# A Minibinder Against Nitroimidazole Reductase NimA

The target was nitroimidazole reductase NimA from Jiangellaceae, of the pyridoxamine 5'-phosphate oxidase superfamily.

Target sequence: MDVDPRTGMTILDADTCWELLASADVVRLAVVAAGDLEIFPVNAVVDGHTLVFATGEGTKLAAVTIARDVVLEADGADAARGVAWSVVVKGRAERLERFADIYRAEELPLRSWTTHPKQWFVRVRPARITGRRFVSAAGRGRGRR

Starting binder: MTKEEQLKFFERLDDYVDSGDYKSFLEALKAFNPEYEVDISEDGEDKNQDLIYIFRLLIRGFKVTVESDDDGYTIKYKPKDEQ

A model of the two together, with the target as the first chain:
């Protein structure tokens, strides 16, 4: 475990990254489309070592995630420990088109908007996952207990 | 049907589409939802893609209605819990 004692930054292993991703409230998807960098909030669910989310047909998000390299980012804080974390996934987003894949995706605990009939399921297969944990300056221990 | 049996059924549907066996696909669709009426045209490749789209809606639990008009047909659907 590599920790910089001046910054408190830790490089996380992959298993920890996946656990943090599975706990994330908000995941952000970044993609370059038509020369523009776009970012979208998505409600992704961890499924094995992939992520799955739903998107509405005809939306910009749907158009840019049919088959595209993407970056996903999630972050959060552990207030009890005075730390924050960030996890980045670089991978490929592909629309699910086979009936078996769609059926499996319907069983995932995706949020309620997955009931919209013109939604697509998108799976992100990672090529790389990295993560960091760092201590906020306000969170460094003044021991009270 | 168990979830395992349903999964194998959907894998067979994927095989029908891959092989172009739309007759078997239509028969499976009618067995899955007998209220659904669609005729597959041997001349209409676009109609086969609409069937695939309709069935994707059906496996997600939506109700689907197909209405003909002067310009062709319209696919209408309602989510399982629309209210």
């Amino acid at each position: 475990m590599d920790v910089d004692p001046r910054t408190g930054m830790t490089i996380l292993d992959a298993d920890t990254c996946w656990e943090l991703l599975a706990s994330a409230d908000v995941v952000r998807l970044a993609v370059v489309a038509a020369g523009d960098l776009e970012i979208f909030p998505v409600n992704a669910v961890v499924d094995g070592h992939t992520l799955v989310f739903a998107t509405g047909e005809g939306t910009k998000l749907a158009a840019v995630t049919i088959a595209r390299d993407v970056v996903l980012e999630a972050d959060g804080a552990d207030a009890a420990r005075g730390v924050a974390w960030s996890v980045v996934v670089k991978g490929r987003a592909e629309r699910l088109e086979r009936f078996a894949d769609i059926y499996r995706a319907e069983e995932l605990p995706l949020r309620s908007w997955t009931t919209h009939p013109k939604q697509w399921f998108v799976r992100v297969r990672p090529a790389r996952i990295t993560g960091r944990r760092f201590v906020s300056a306000a969170g460094r221990g003044r021991g009270r207990r | 049907m168990t979830k395992e049996e349903q999964l194998k059924f959907f894998e067979r549907l994927d095989d029908y589409v891959d092989s172009g066996d739309y007759k078997s696909f239509l028969e499976a669709l009618k067995a899955f939802n007998p209220e659904y009426e669609v005729d597959i045209s041997e001349d209409g490749e676009d109609k086969n893609q609409d069937l695939i789209y309709i069935f994707r809606l059906l496996i997600r639990g939506f109700k689907v209605t197909v209405e003909s008009d002067d310009d062709g047909y319209t696919i209408k659907y309602k989510p399982k819990d629309e209210q």

All structures and binding outcomes described here were computed rather than measured.

## Helix 1 and the edges of the site

The first step changed the binder's aspartate 18 to serine and phenylalanine 62 to methionine, and the predicted verdict was essentially unchanged binding. Asp18 had formed a salt bridge with the target's Arg98, and Phe62 had rested on its Thr115, His116 and Pro117. Neither replacement made a lasting contact, but the binder shifted, and new interactions, including a salt bridge from its Asp50 to the target's Lys118, may have compensated. The starting design remained the parent, the design on which the next step was built.

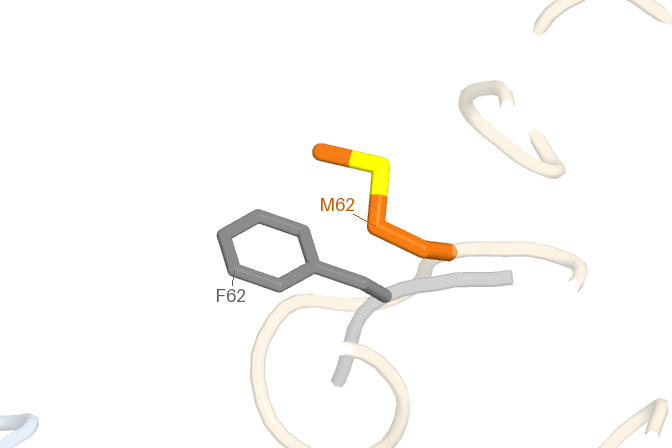
Phenylalanine 62 to methionine, with the old side chain gray and the new one orange; target residues, blue in the close-ups, are too distant to appear here. Each close-up shows one of several predicted models, with close polar atoms joined by dashes; the text counts only contacts that most of the models share.

Next came aspartate 14 to tyrosine and phenylalanine 62 to isoleucine. Relative to the parent, predicted affinity was lowered, and both were discarded. In helix 1, Asp14 had hydrogen-bonded to the backbone of the target's Phe99 and Ala100, at the start of a helix, where a small carboxylate suits exposed amide groups. The variant had no reliable bound structure. Since Phe62 had already been replaced without net cost, the bulky tyrosine was the likelier cause.

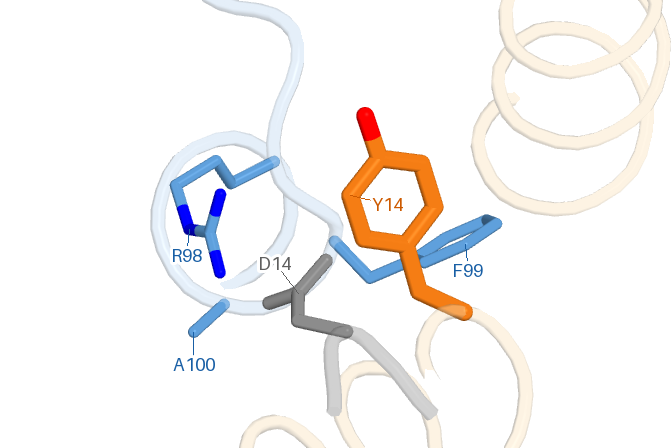
Aspartate 14 to tyrosine beside the target's Arg98, Phe99 and Ala100.

Glutamine in place of phenylalanine 10, with glutamate 11 to aspartate, was predicted to bind worse than the parent and was dropped. Phe10 had lain against the target's Phe99 and Tyr103, while Glu11 paired with its Arg104. No dependable pose emerged, perhaps because a polar amide covered those rings poorly or the shorter acid fell out of reach.

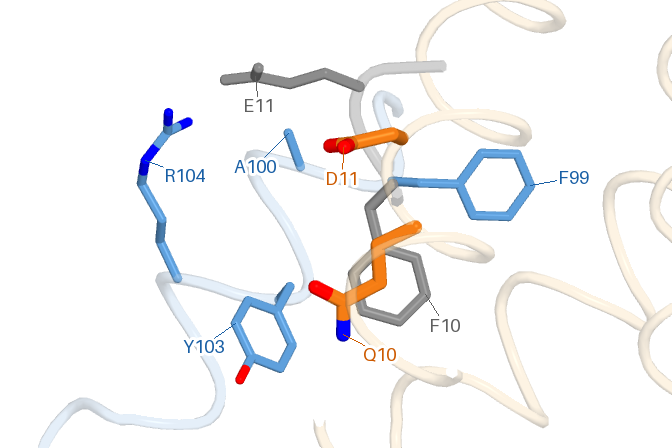
Phenylalanine 10 to glutamine and glutamate 11 to aspartate near the target's Phe99, Tyr103 and Arg104.

With leucine 13 to lysine and phenylalanine 55 to histidine introduced, predicted affinity fell, and the parent stood. Both original side chains, from helices 1 and 3, had helped enclose the target's Phe99. The variant could not be placed with confidence, plausibly because charged and polar groups are costly to bury against a phenyl ring.

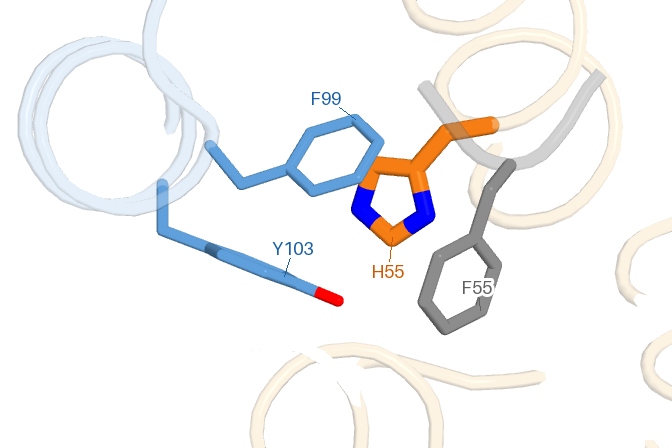
Phenylalanine 55 to histidine near the target's Phe99 and Tyr103.

## Helix 3 and the target's helical face

The variant with arginine 56 to isoleucine and arginine 60 to histidine showed reduced predicted binding and was set aside. Arg56 had hydrogen-bonded to the backbone of the target's Glu97, and Arg60 had formed a salt bridge with its Glu106 and bonded to the backbone of His116 and Gln119. The pose became uncertain; the shorter replacements probably could not maintain this polar network.

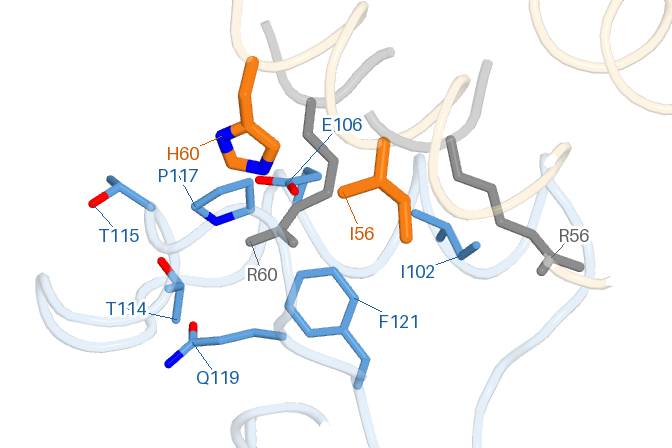
Arginine 56 to isoleucine and arginine 60 to histidine near the target's Ile102, Glu106 and Gln119.

For glutamine 6 to lysine with tyrosine 53 to phenylalanine, the predicted verdict was about equal binding, so the parent was retained. Lys6 still leaned on the target's Tyr103 but lacked the glutamine's hydrogen bond. Phe53 settled against the target's Lys118, which the tyrosine had only grazed. A small loss and a small gain may have cancelled.

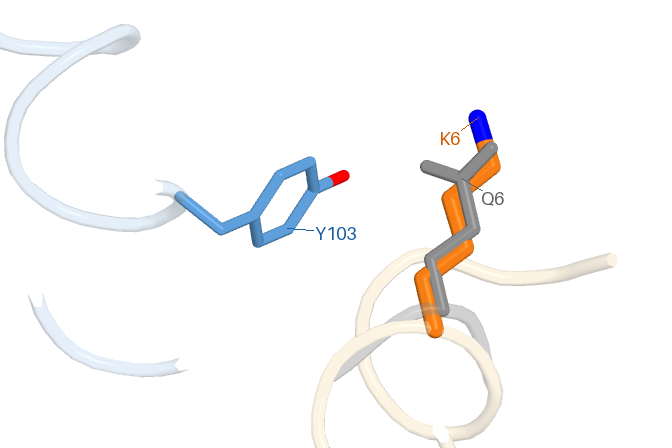
Glutamine 6 to lysine beside the target's Tyr103.

The following step combined arginine 56 to glutamine with isoleucine 59 to leucine. Predicted affinity was raised, and this variant became the parent. In a shifted pose, Gln56 gave up the arginine's bond to the target's Glu97, stayed against Ile102, and hydrogen-bonded to Glu106 and the Gln119 backbone. Leu59 lay on the target's Tyr103 and Glu106, whereas the isoleucine had touched Phe99 and Ile102. The binder's Ile52 and Phe55 also reached the target's Ile102, while its Lys3 lost a salt bridge to Glu107. Helix 3 apparently seated better, though neither substitution could be credited alone.

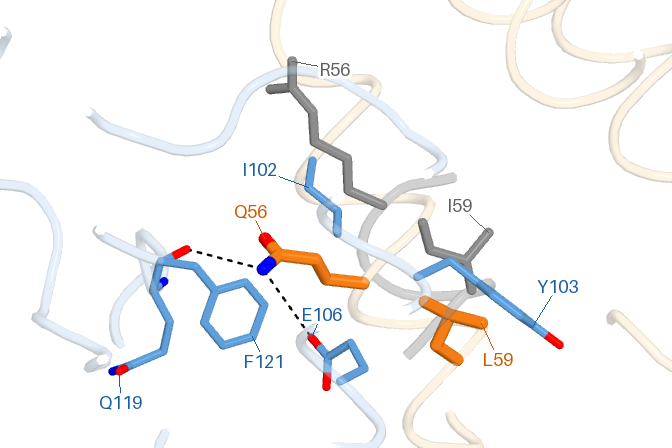
Arginine 56 to glutamine and isoleucine 59 to leucine near the target's Ile102, Tyr103, Glu106 and Gln119.

## The aromatic patch and its polar border

Against this parent, aspartate 14 to leucine with tyrosine 53 to asparagine was predicted to bind far worse and was rejected. No trustworthy complex was obtained. Leucine could not accept the hydrogen bond that Asp14 took from the target's Phe99 backbone, and asparagine offered less surface than Tyr53 to the target's Lys118. Either loss could have mattered.

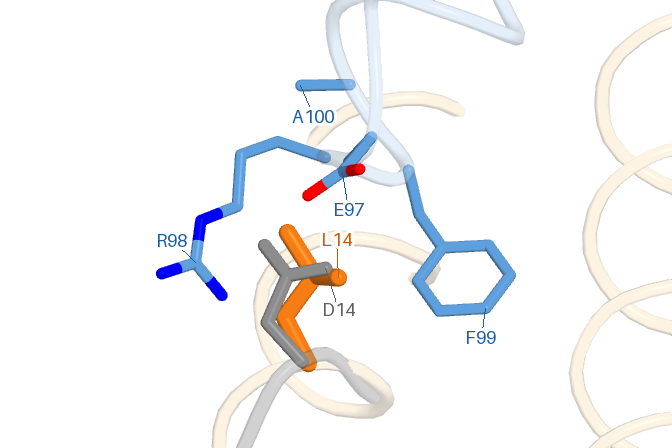
Aspartate 14 to leucine near the target's Arg98, Phe99 and Ala100.

With phenylalanine 32 to methionine and arginine 60 to alanine introduced, predicted affinity fell sharply, and neither was kept. Phe32, in helix 2, had touched the target's Tyr103, and Arg60 had paired with its Glu106. The binding mode was left unresolved, consistent with removing an aromatic contact and a complementary charge at once.

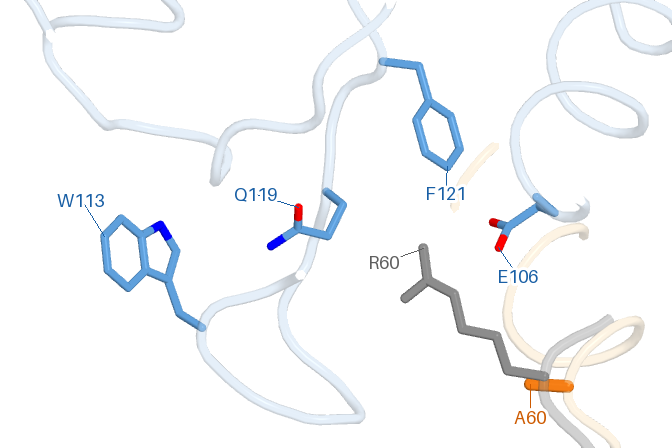
Arginine 60 to alanine near the target's Glu106, Trp113 and Gln119.

The variant with aspartate 18 to glutamine and phenylalanine 55 to leucine showed greatly reduced predicted binding and was abandoned. It lacked a credible pose. Phe55 had spanned the target's Phe99, Ile102 and Tyr103, a broad patch for a leucine to cover. Asp18's salt bridge to the target's Arg98 had been given up without net harm in the first step, so the missing ring was the stronger suspect, although the pose had since changed.

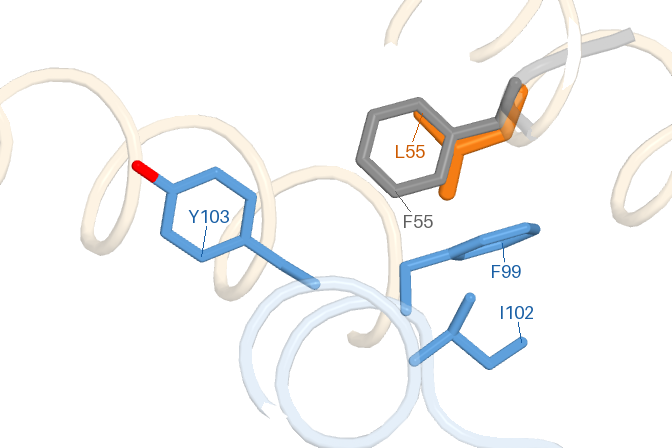
Phenylalanine 55 to leucine against the target's Phe99, Ile102 and Tyr103.

For aspartate 14 to alanine with aspartate 50 to tyrosine, the predicted verdict was much weaker binding, leaving the parent in place. The two acids had engaged the target's Phe99 backbone and Lys118, respectively. No convincing pose was found. Alanine's small size suggested that avoiding bulk at position 14 was not enough, but the lost salt bridge confounded that reading.

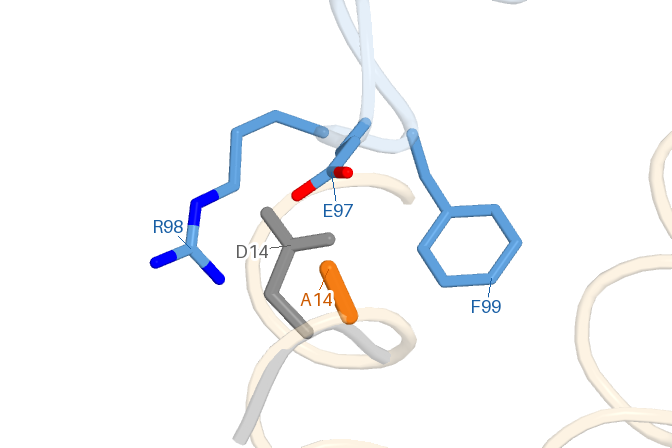
Aspartate 14 to alanine near the target's Glu97, Arg98 and Phe99.

Tyrosine 53 to phenylalanine then returned, paired with glutamine 83 to asparagine. Predicted affinity was raised, and both passed into a new parent. Phe53 kept the tyrosine's contact with the target's Lys118 and added Pro117, whose nonpolar ring suits an aromatic partner. The binder's terminal residue 83 had no persistent contact in either form. Phe53 was thus the likelier contributor, though it had brought no net gain alongside Lys6 in the earlier pose.

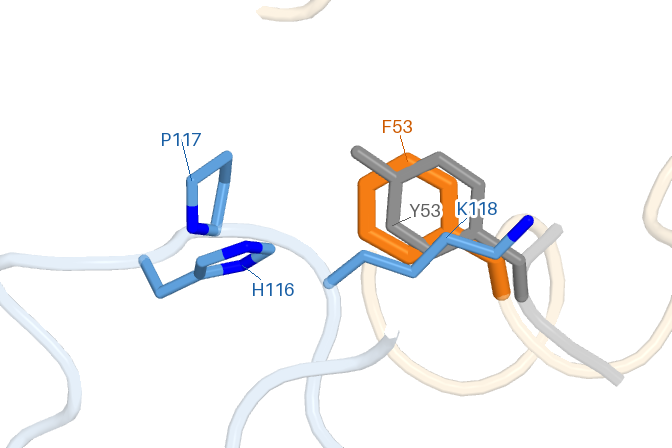
Tyrosine 53 to phenylalanine beside the target's His116, Pro117 and Lys118.

Aspartate 14 to serine with arginine 60 to isoleucine was predicted to bind far worse than the parent and went no further. Again the pose was indeterminate. Serine was probably a poor stand-in for a carboxylate at the target's Phe99 backbone, and isoleucine offered no charge to its Glu106.

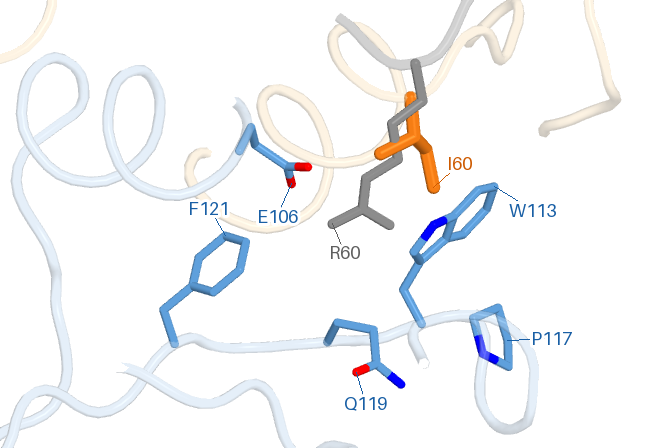
Arginine 60 to isoleucine near the target's Glu106, Pro117 and Gln119.

With phenylalanine 10 to tyrosine and phenylalanine 32 to leucine introduced, predicted affinity fell, and the parent was unchanged. Tyr10 preserved the contacts with the target's Phe99, Ala100 and Tyr103. However, Leu32 lost the phenylalanine's marginal contact with Tyr103, and the binder's Phe55 also left that ring. Polar contacts gained along helix 1 apparently did not compensate for the looser packing.

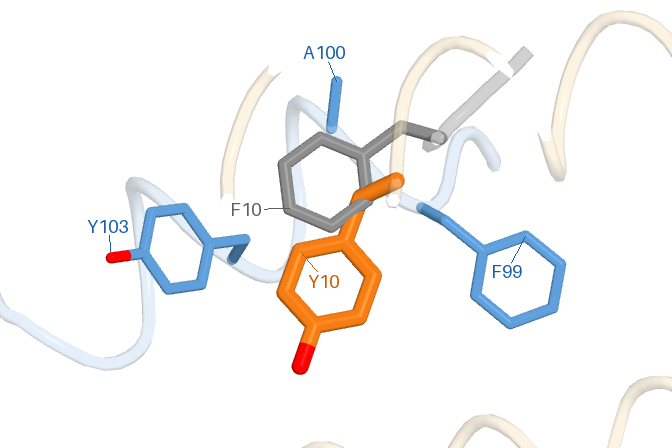
Phenylalanine 10 to tyrosine against the target's Phe99, Ala100 and Tyr103.

## Helix 3 and the surroundings of the target's Lys118

The variant with phenylalanine 53 to tyrosine and glutamine 56 to arginine showed greatly reduced predicted binding, and these reversions were not adopted. Tyr53 still touched the target's Pro117 and Lys118. Arg56 retained the glutamine's partners, formed a salt bridge with the target's Glu106 and reached its Phe121. The contacts did not explain the decline.

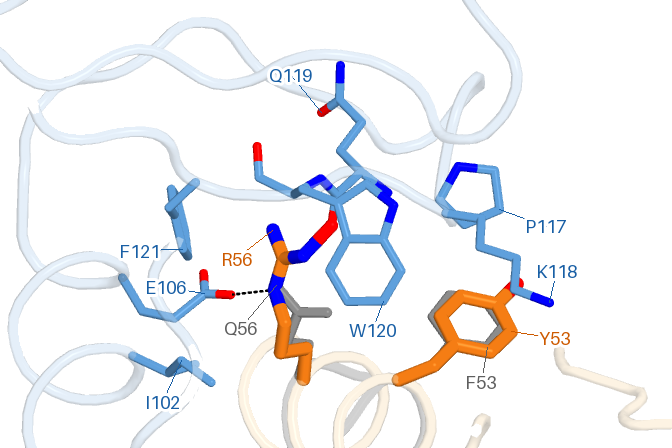
Phenylalanine 53 to tyrosine and glutamine 56 to arginine near the target's Glu106, Pro117, Lys118 and Phe121.

For aspartate 46 to tyrosine with glutamine 49 to aspartate, the predicted verdict was improved binding, and the variant became the parent. Neither position had previously held a stable contact, and Tyr46, in a binder loop, still made none. Asp49, in helix 3, formed salt bridges with the target's Arg95 and Lys118. These plausibly outweighed repulsion from the target's nearby Glu57, although Asp49 was never tested alone.

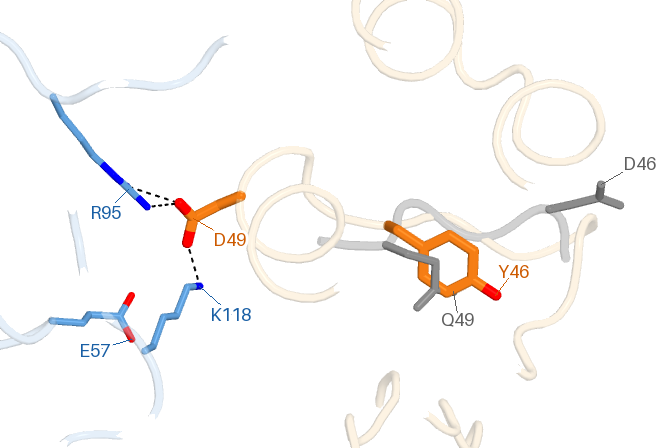
Aspartate 46 to tyrosine and glutamine 49 to aspartate, with the target's Glu57, Arg95 and Lys118.

Aspartate 14 to glutamate came next, with leucine 59 to phenylalanine. Predicted affinity was lowered, and both were discarded. Glu14 preserved the bond to the target's Phe99 backbone, and Phe59 stayed on its Tyr103 and Glu106. Yet the binder's Asp18 lost the target's Arg98, and its Phe55 lost Ile102, suggesting that the larger side chains disturbed their neighbors' fit.

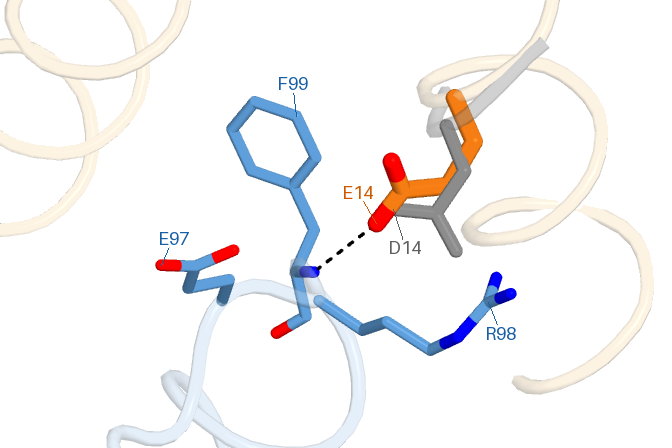
Aspartate 14 to glutamate near the target's Glu97, Arg98 and Phe99.

Aspartate 49 to glutamate with arginine 60 to methionine was predicted to bind worse than the parent and was not carried forward. Glu49, still near the target's Glu57, held Arg95 and touched Trp120 but lost Lys118. Neutral Met60 only brushed the target's Glu106. The forfeited salt bridges offered a likely explanation.

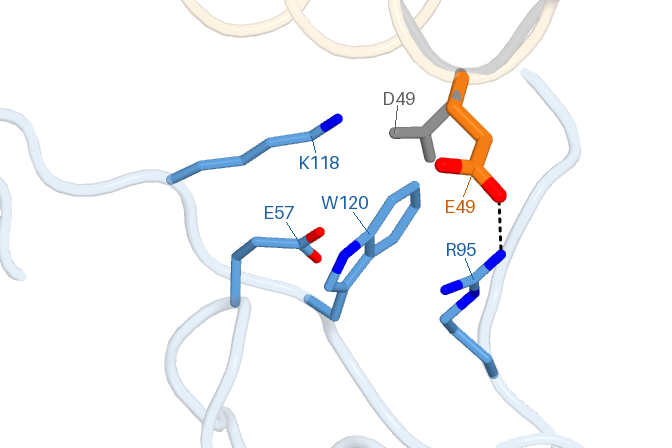
Aspartate 49 to glutamate among the target's Glu57, Arg95, Lys118 and Trp120.

With serine 41 to asparagine and phenylalanine 53 to glutamate introduced, predicted affinity fell, so the parent was kept. The binder's loop position 41 had no lasting contact either way. Glu53 gained a salt bridge with the target's Lys118, but lost Pro117 and brought another negative charge near Glu57, apparently a poor exchange.

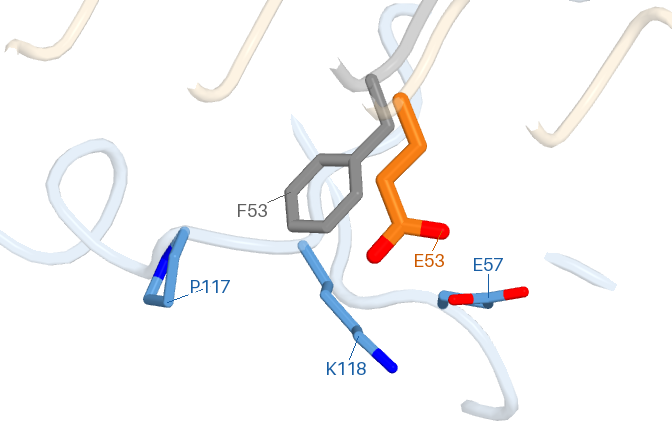
Serine-independent view of phenylalanine 53 to glutamate near the target's Glu57, Pro117 and Lys118.

## The interface as a whole

The best design carried Tyr46, Asp49, Phe53, Gln56, Leu59 and Asn83. It was predicted to bind far better than the starting binder, with a confidently modelled interface.

Final binder: MTKEEQLKFFERLDDYVDSGDYKSFLEALKAFNPEYEVDISEDGEYKNDDLIFIFQLLLRGFKVTVESDDDGYTIKYKPKDEN

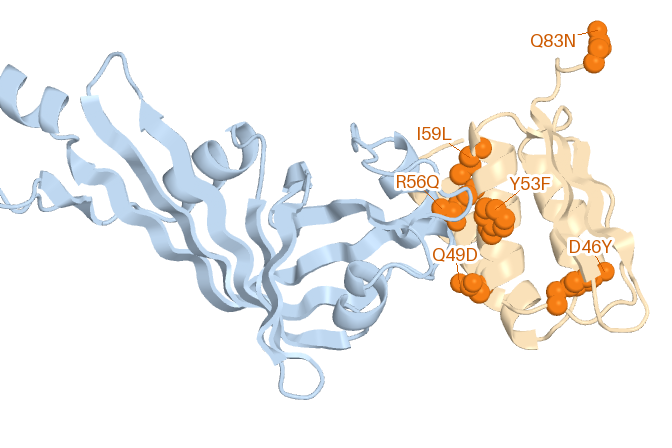
The final complex, with the target pale blue, the binder pale orange and the side chains that differ from the start as orange spheres.

The predictions favored a nonpolar cradle for the target's Phe99, Ile102 and Tyr103, built from the binder's Phe10 and Phe55 with Leu13, Val17, Phe25, Phe32, Ile52 and Leu59. Around it, they favored a short acid at binder position 14 for the target's Phe99 backbone, and glutamine at 56 and arginine at 60 for its Glu106. Phenylalanine at binder position 53 suited the target's Pro117 and Lys118, while aspartates at 49 and 50 met Lys118, with Asp49 also reaching Arg95.

Because substitutions came in pairs, these preferences remained inferences. The predictions disfavored polar or smaller residues in the cradle, any tested replacement of the binder's Asp14 or Arg60, and an acid at position 53 near the target's Glu57. Added salt bridges alone did not ensure better predicted binding; the favored designs placed charges around well-fitted nonpolar packing.